# Minibinder substitutions against a Limnobacter type III secretion system chaperone

Target chaperone sequence: MSVLDDAGHKLFSRLLTQVGTAIGQPVLCNQTAFVLDDDARLELVPLALQKASASVLFVFTLTGFSVADAATLAQLLHLNRDLLRDNALPACFTLDESGFHVQFQQRMRLDEVPVWALQCYIEDSLGRLRDLFVLAAIPANRMN

Starting binder sequence: MNKEFAIELYRAAREIKKNIKDKEEKKKALDEAAEELVKKYGDEVSEEDTEWLKKFLEENFLQ

Predicted structure:
């Protein structure tokens, strides 16, 4: 449930429209989840502090893979440690609510979203998630 | 396992999944993509790692 104030709600609704345009889907108000291709989806989750600027969470999910291997999960946790150290925007790998699909989540303020390059941001983020996931799935004894 | 090889084979598998529906045709296309990438990477890629990655993609992604 969103706890955005009126200004944050307007910015978030505008962002949803901009995302729809960037990925070439019909402009729908109130839609927060988008299918990017056969094996990936994006959801935007509004985050608000009571008196602070509203933020958004970009949640990318790889729906084409089911994760069952403990070693892969351990590698994703190692990647989360690296993400914390990079001084980049707050981001992490998670599993979805089913526990089967890998997600990459990135938080930013609504006014920091690169709306002028949103398609590129989405494509680059999904590509990064895909590349990092396949590498995390390779057993450590096969990585040179 | 060479990281660039792994990324490229996975990218090829994604195109295969988009364009080919038949399971046996998917397997054939993946074998062909792997052969091409093995030629590109030469000594940097072992047969054992290539077979592991093909099996991983077949079982977990292309099914």
């Amino acid at each position: 449930m969103s706890v955005l104030d009126d200004a944050g709600h307007k910015l978030f609704s505008r962002l949803l429209t901009q995302v729809g345009t960037a990925i070439g889907q019909p402009v729908l108000c109130n839609q927060t989840a988008f299918v990017l291709d056969d094996d990936a989806r994006l959801e935007l989750v509004p985050l608000a502090l009571q008196k602070a600027s509203a933020s958004v969470l970009f949640v990318f999910t790889l729906t084409g893979f089911s994760v069952a291997d403990a070693a892969t999960l351990a590698q994703l946790l190692h990647l989360n440690r690296d993400l914390l150290r990079d001084n980049a925007l707050p981001a992490c790998f998670t599993l979805d609510e089913s526990g089967f699909h890998v997600q990459f989540q990135q938080r930013m303020r609504l006014d920091e979203v690169p709306v002028w390059a949103l398609q590129c941001y989405i494509e680059d983020s999904l590509g990064r998630l895909r590349d990092l996931f396949v590498l995390a799935a390779i057993p450590a004894n096969r990585m040179n | 396992m060479n990281k660039e090889f792994a990324i490229e084979l996975y990218r090829a598998a994604r195109e295969i999944k988009k364009n080919i529906k038949d399971k046996e045709e998917k397997k054939k296309a993946l074998d062909e993509a792997a052969e091409e990438l093995v030629k590109k990477y030469g000594d940097e890629v072992s047969e054992e790692d290539t077979e592991w990655l093909k099996k991983f993609l077949e079982e977990n992604f292309l099914q």

All structures and changes in binding described here were predicted by computer, and none was measured experimentally.

## 1. Y10L + D49Q

Y10L + D49Q was predicted to be strongly deleterious. In the starting binder, Tyr10 on helix 1 lay against target Phe65, Arg130 and Val134, while Asp49 on helix 3 formed a salt bridge with target Arg142. The mutant gave up both the ring and the charge, and could not be placed reliably on the target.

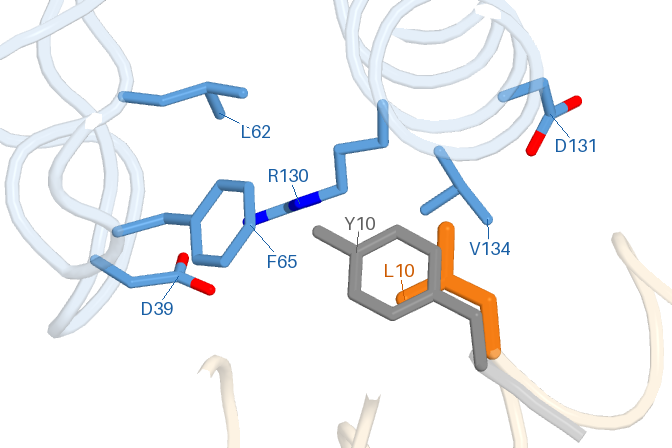
Y10L is shown near target Phe65, Arg130 and Val134, with the old side chain gray, the new one orange and target residues blue. The close-ups each come from a single predicted structure, whose polar contacts are dashed; only those that persist from model to model count as bonds in the text.

## 2. M1H + N60D + F61L

M1H + N60D + F61L was expected to reduce affinity sharply. Binder Met1 had touched target Ile138 and Arg142, with a backbone hydrogen bond to the latter, and binder Asn60 and Phe61 had both met target Phe65. No dependable binding mode emerged, perhaps because polar or smaller replacements covered these nonpolar surfaces less well.

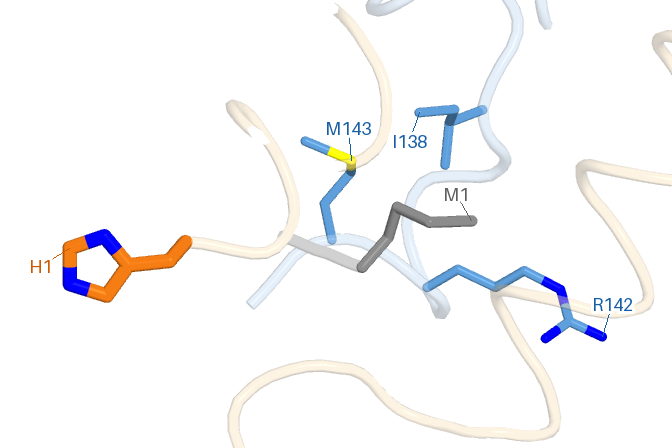
M1H is overlaid on the parent's pose beside target Ile138, Arg142 and Met143.

## 3. Y10K + D49Y

Predicted affinity fell steeply with Y10K + D49Y, and the binder's position became uncertain. In the parent's arrangement, Lys10 would have brought a positive charge near target Arg130, and Tyr49 could not have kept the salt bridge to target Arg142.

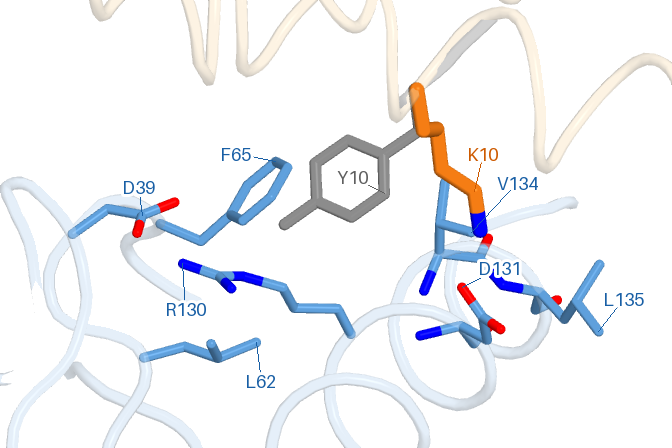
Y10K is superimposed on the parent's pose near target Phe65, Arg130 and Val134.

## 4. Y10F + R14W

Y10F + R14W was predicted to be highly deleterious. Binder Arg14 had rested against target Arg130 despite their like charges. Tryptophan removed that repulsion but added bulk, while Phe10 lacked the tyrosine hydroxyl. Without a credible complex, the two effects could not be separated.

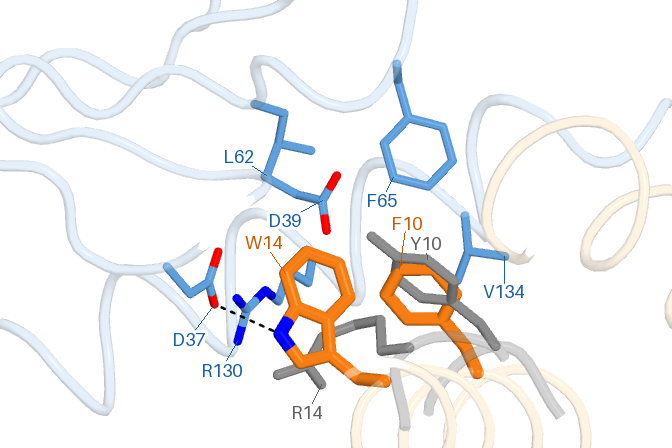
R14W and Y10F appear with target Asp37, Asp39, Phe65 and Arg130.

## 5. M1Y + I7M

A large loss of affinity was expected from M1Y + I7M. Binder Ile7 had sat against target Asp131 and Leu135. A flexible methionine there, or a ring at position 1 beside target Ile138, may have fitted poorly, although the modelled complex was too uncertain to tell.

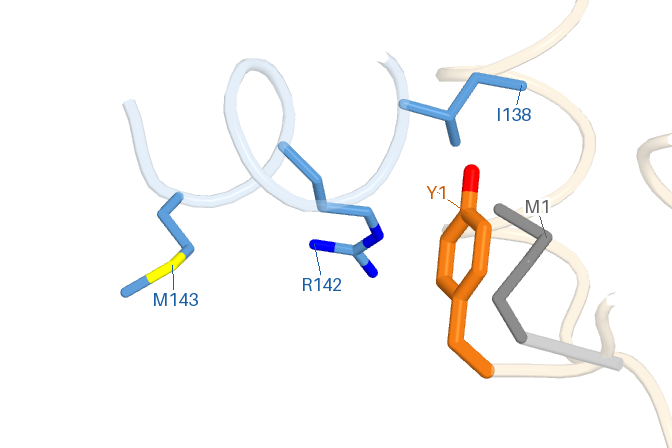
M1Y is drawn beside target Ile138, Arg142 and Met143.

## 6. Y10R + F56M + N60S

Y10R + F56M + N60S was expected to reduce affinity greatly. All three original binder residues had contacted target Phe65, and Phe56 had also reached target Ala137. Disturbing so much of the packing around one ring may explain why the mutant found no clear placement.

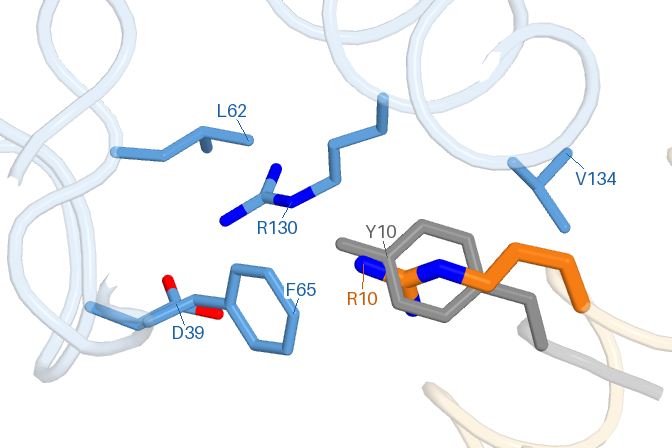
Y10R is shown among target Phe65, Arg130 and Val134.

## 7. I7V + R14H + F56M

The prediction for I7V + R14H + F56M was strongly deleterious. The substitutions shortened the side chains facing target Leu135 and Arg130 and removed a ring next to target Phe65. Looser packing was a plausible cause, but there was no trustworthy pose to confirm it.

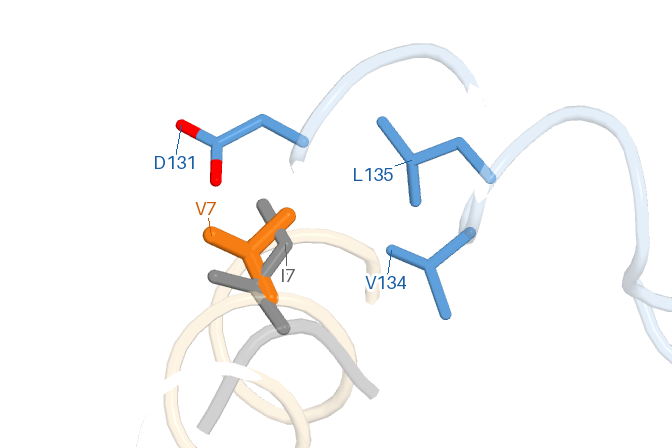
I7V appears beside target Asp131, Val134 and Leu135.

## 8. W52L + F61Y

W52L + F61Y lowered the expected affinity substantially and left the binding mode unresolved. Binder Trp52 had spanned target Ile138, Pro139 and Arg142, a surface probably too broad for leucine. The effect of the added hydroxyl at binder position 61 was not isolated.

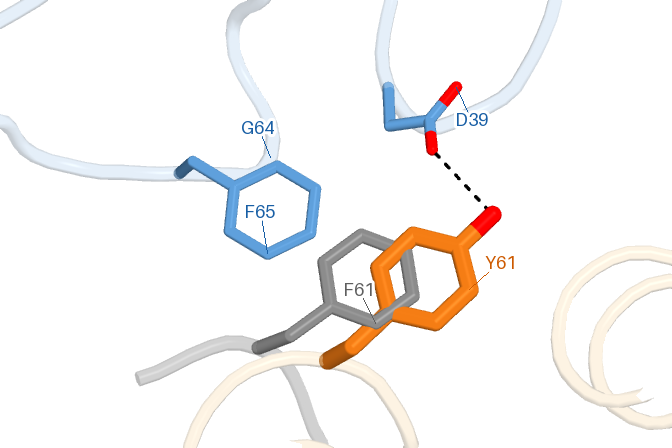
F61Y is drawn with target Asp39, Gly64 and Phe65.

## 9. Y10F + R14D + N60F

Y10F + R14D + N60F was predicted to be severely deleterious. Binder Asp14 could in principle have attracted target Arg130, but it came with two changed neighbours of target Phe65. No convincing complex formed, so the cause remained open.

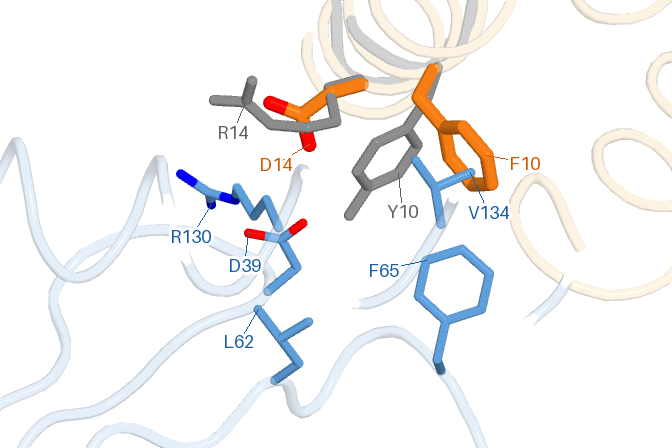
Y10F and R14D are laid onto the parent's pose near target Phe65, Arg130 and Val134.

## 10. Y10W + W52E

With Y10W + W52E, affinity was expected to drop sharply, and the starting design remained the parent sequence. Binder Glu52 offered a charge to target Arg142 but sacrificed the ring covering target Ile138 and Pro139, while binder Trp10 needed extra room. The mutant had no well-defined position on the target.

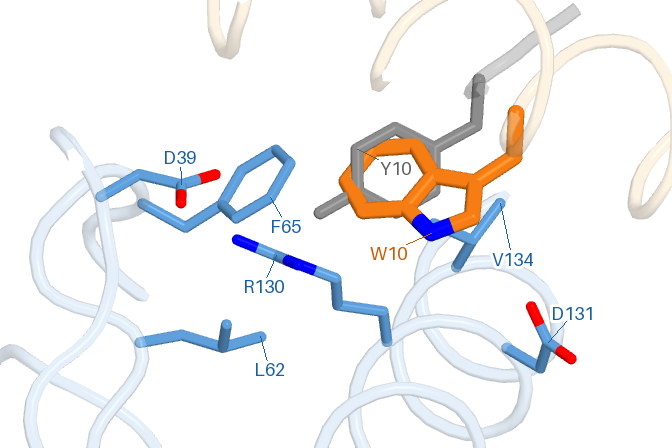
Y10W is shown near target Leu62, Phe65, Arg130 and Val134.

## 11. K17R + D31K + E44Q

K17R + D31K + E44Q was expected to enhance affinity greatly, and this mutant became the parent sequence. On helix 1, Lys17 had only grazed target Gly64. Arg17 lay against target Asp38 and Asp39, formed a salt bridge with Asp38, and hydrogen-bonded to the backbones of Asp38 and Gly64. Binder Lys18 also paired with target Asp37, while binder Arg11 lost its bridge to target Asp131.

Arginine's flat guanidinium group donates hydrogen bonds in several directions, which suits an acidic loop with exposed carbonyls. Binder positions 31 and 44 made no lasting target contact, so K17R was the likeliest contributor, though it was not tested alone.

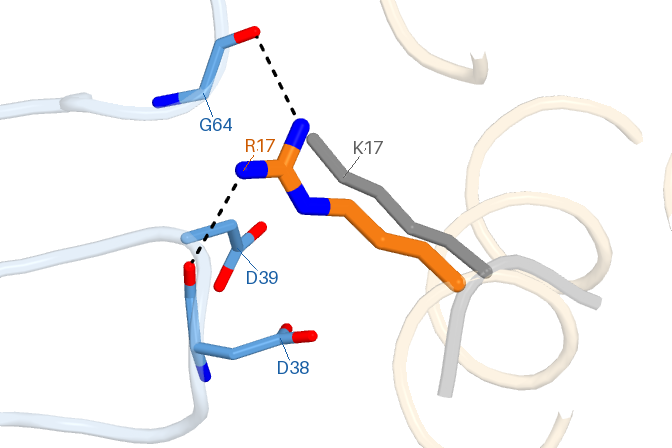
K17R appears with target Asp38, Asp39 and Gly64.

## 12. Y10P + N60R

Relative to the new parent, Y10P + N60R was predicted to be strongly deleterious. Binder Pro10 still touched target Val134 but lost Phe65 and Arg130, and proline may also have strained helix 1. Binder Arg60 stayed against target Phe65 and added a hydrogen bond to the backbone of target Ser66, but binder Arg17 lost its bond to target Gly64.

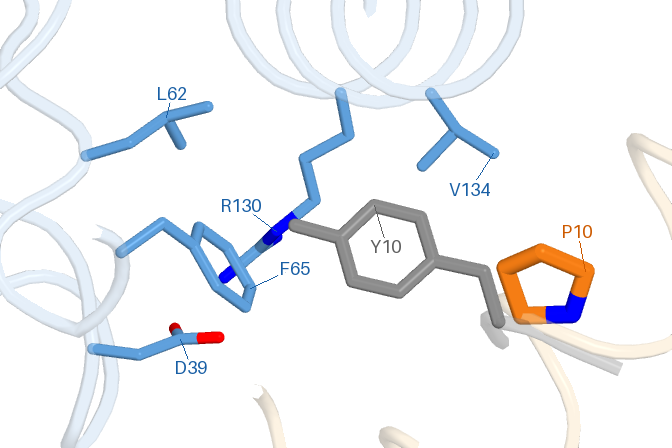
Y10P is drawn near target Phe65, Arg130 and Val134.

## 13. K18M + F61M

K18M + F61M was expected to reduce affinity by a wide margin. Binder Met18 could not form the salt bridge to target Asp37. Binder Phe61 had covered target Asp39, Gly64 and Phe65, whereas Met61 reached only Phe65, and binder Phe56 slipped off that ring. New salt bridges from binder Arg11, Arg14 and Arg17 apparently did not compensate.

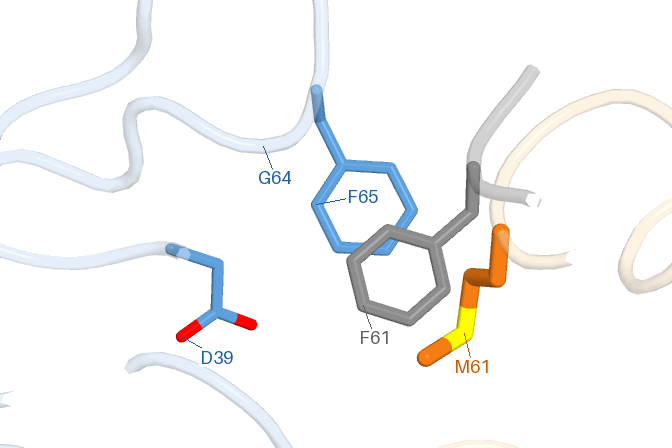
F61M is shown beside target Asp39, Gly64 and Phe65.

## 14. K26R + T50V

K26R + T50V was predicted to be beneficial, and both substitutions joined the parent sequence. Neither position, on helices 2 and 3 respectively, touched the target steadily before or after. Binder Arg17 lost its hydrogen bond to target Gly64, and binder Lys18 its bridge to target Asp37, so the contacts did not explain the gain.

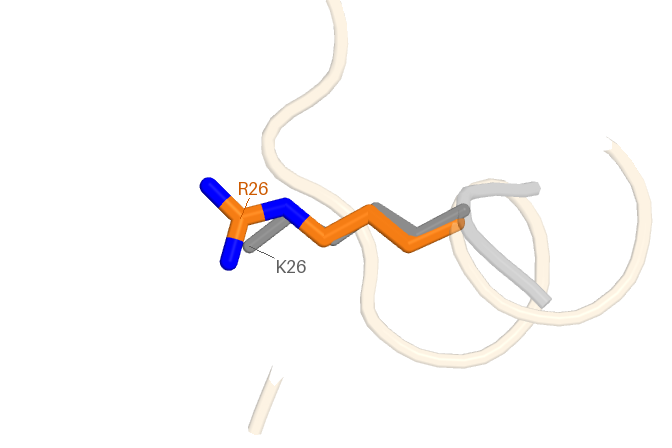
K26R is shown with no target residue near enough to draw.

## 15. Y10G + E48D + F61Y

Y10G + E48D + F61Y was predicted to be roughly neutral and was not carried forward. Binder Gly10 lost all of the tyrosine's contacts. However, binder Asp48 formed a salt bridge with target Arg142, which Glu48 had only brushed, and binder Tyr61 kept the ring's packing while hydrogen-bonding to target Asp39. Binder Arg11 and Arg14 also paired with target Asp131 and Asp37, respectively. These gains may have offset the missing ring.

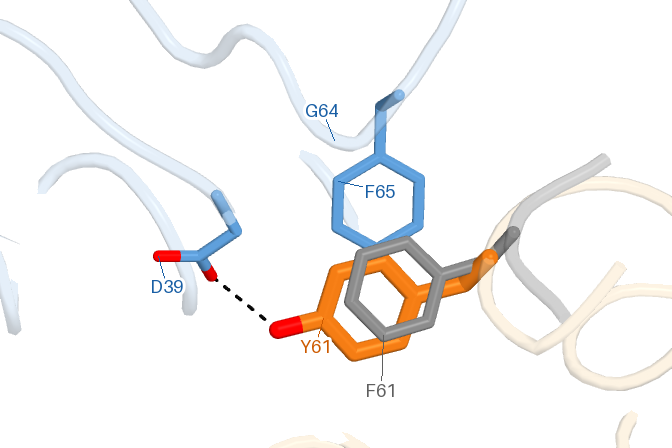
F61Y appears next to target Asp39, Gly64 and Phe65.

## 16. M1L + K18Y + W52Y

A large reduction in affinity was expected for M1L + K18Y + W52Y. Binder Lys18 had been only marginally in contact, but Met1 and Trp52 had both leaned on target Ile138 and Arg142. Changing them together may have disrupted that patch, although no reliable complex was obtained.

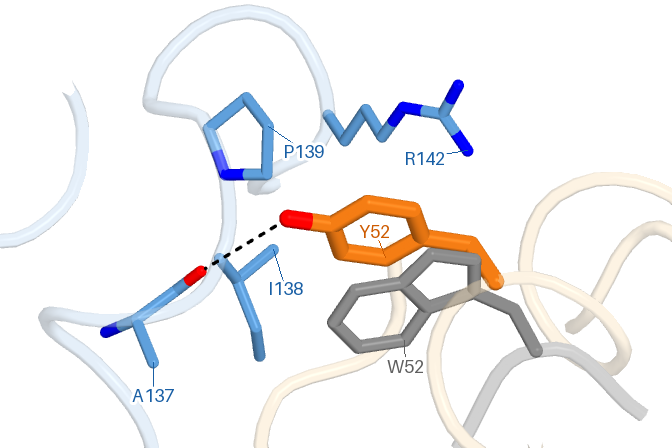
W52Y is drawn with target Ala137, Ile138, Pro139 and Arg142.

## The best design and what the target favored

The best design was mutant 14, which carried K17R + K26R + D31K + E44Q + T50V and was predicted to bind far better than the starting binder.

Final sequence: MNKEFAIELYRAAREIRKNIKDKEERKKALKEAAEELVKKYGDQVSEEDVEWLKKFLEENFLQ

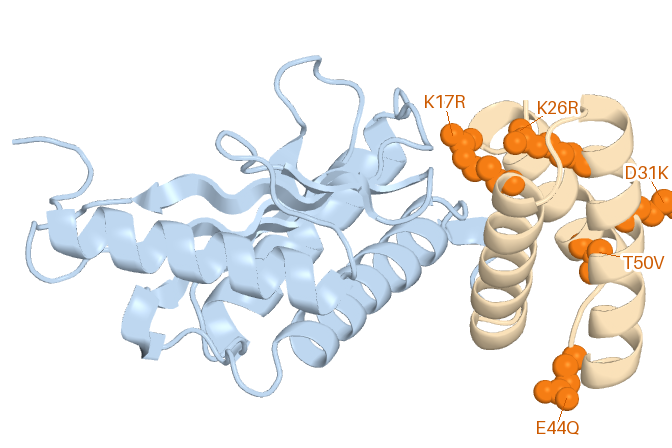
The final complex is shown with the target pale blue, the binder pale orange and the side chains that differ from the start as orange spheres.

The predictions favored positive charge facing the target's acidic loop at Asp37 to Asp39, particularly arginine at binder position 17. In the final design, both Arg17 and Lys21 formed salt bridges with target Asp38.

They also favored keeping the original packing: aromatic rings at binder positions 56 and 61 around target Phe65, Met1 and Trp52 against target Ile138 and Arg142, and Ile7 against target Leu135. Binder Asp49 supplied an acidic partner for target Arg142. Binder Tyr10 was retained but did not appear indispensable, since one combination containing glycine there was neutral.

The predictions argued against replacing Trp52, removing the rings at binder positions 56 or 61, or putting proline in helix 1. Additional salt bridges did not reliably make up for lost packing. Because every mutant combined substitutions, these preferences for individual positions remained inferences.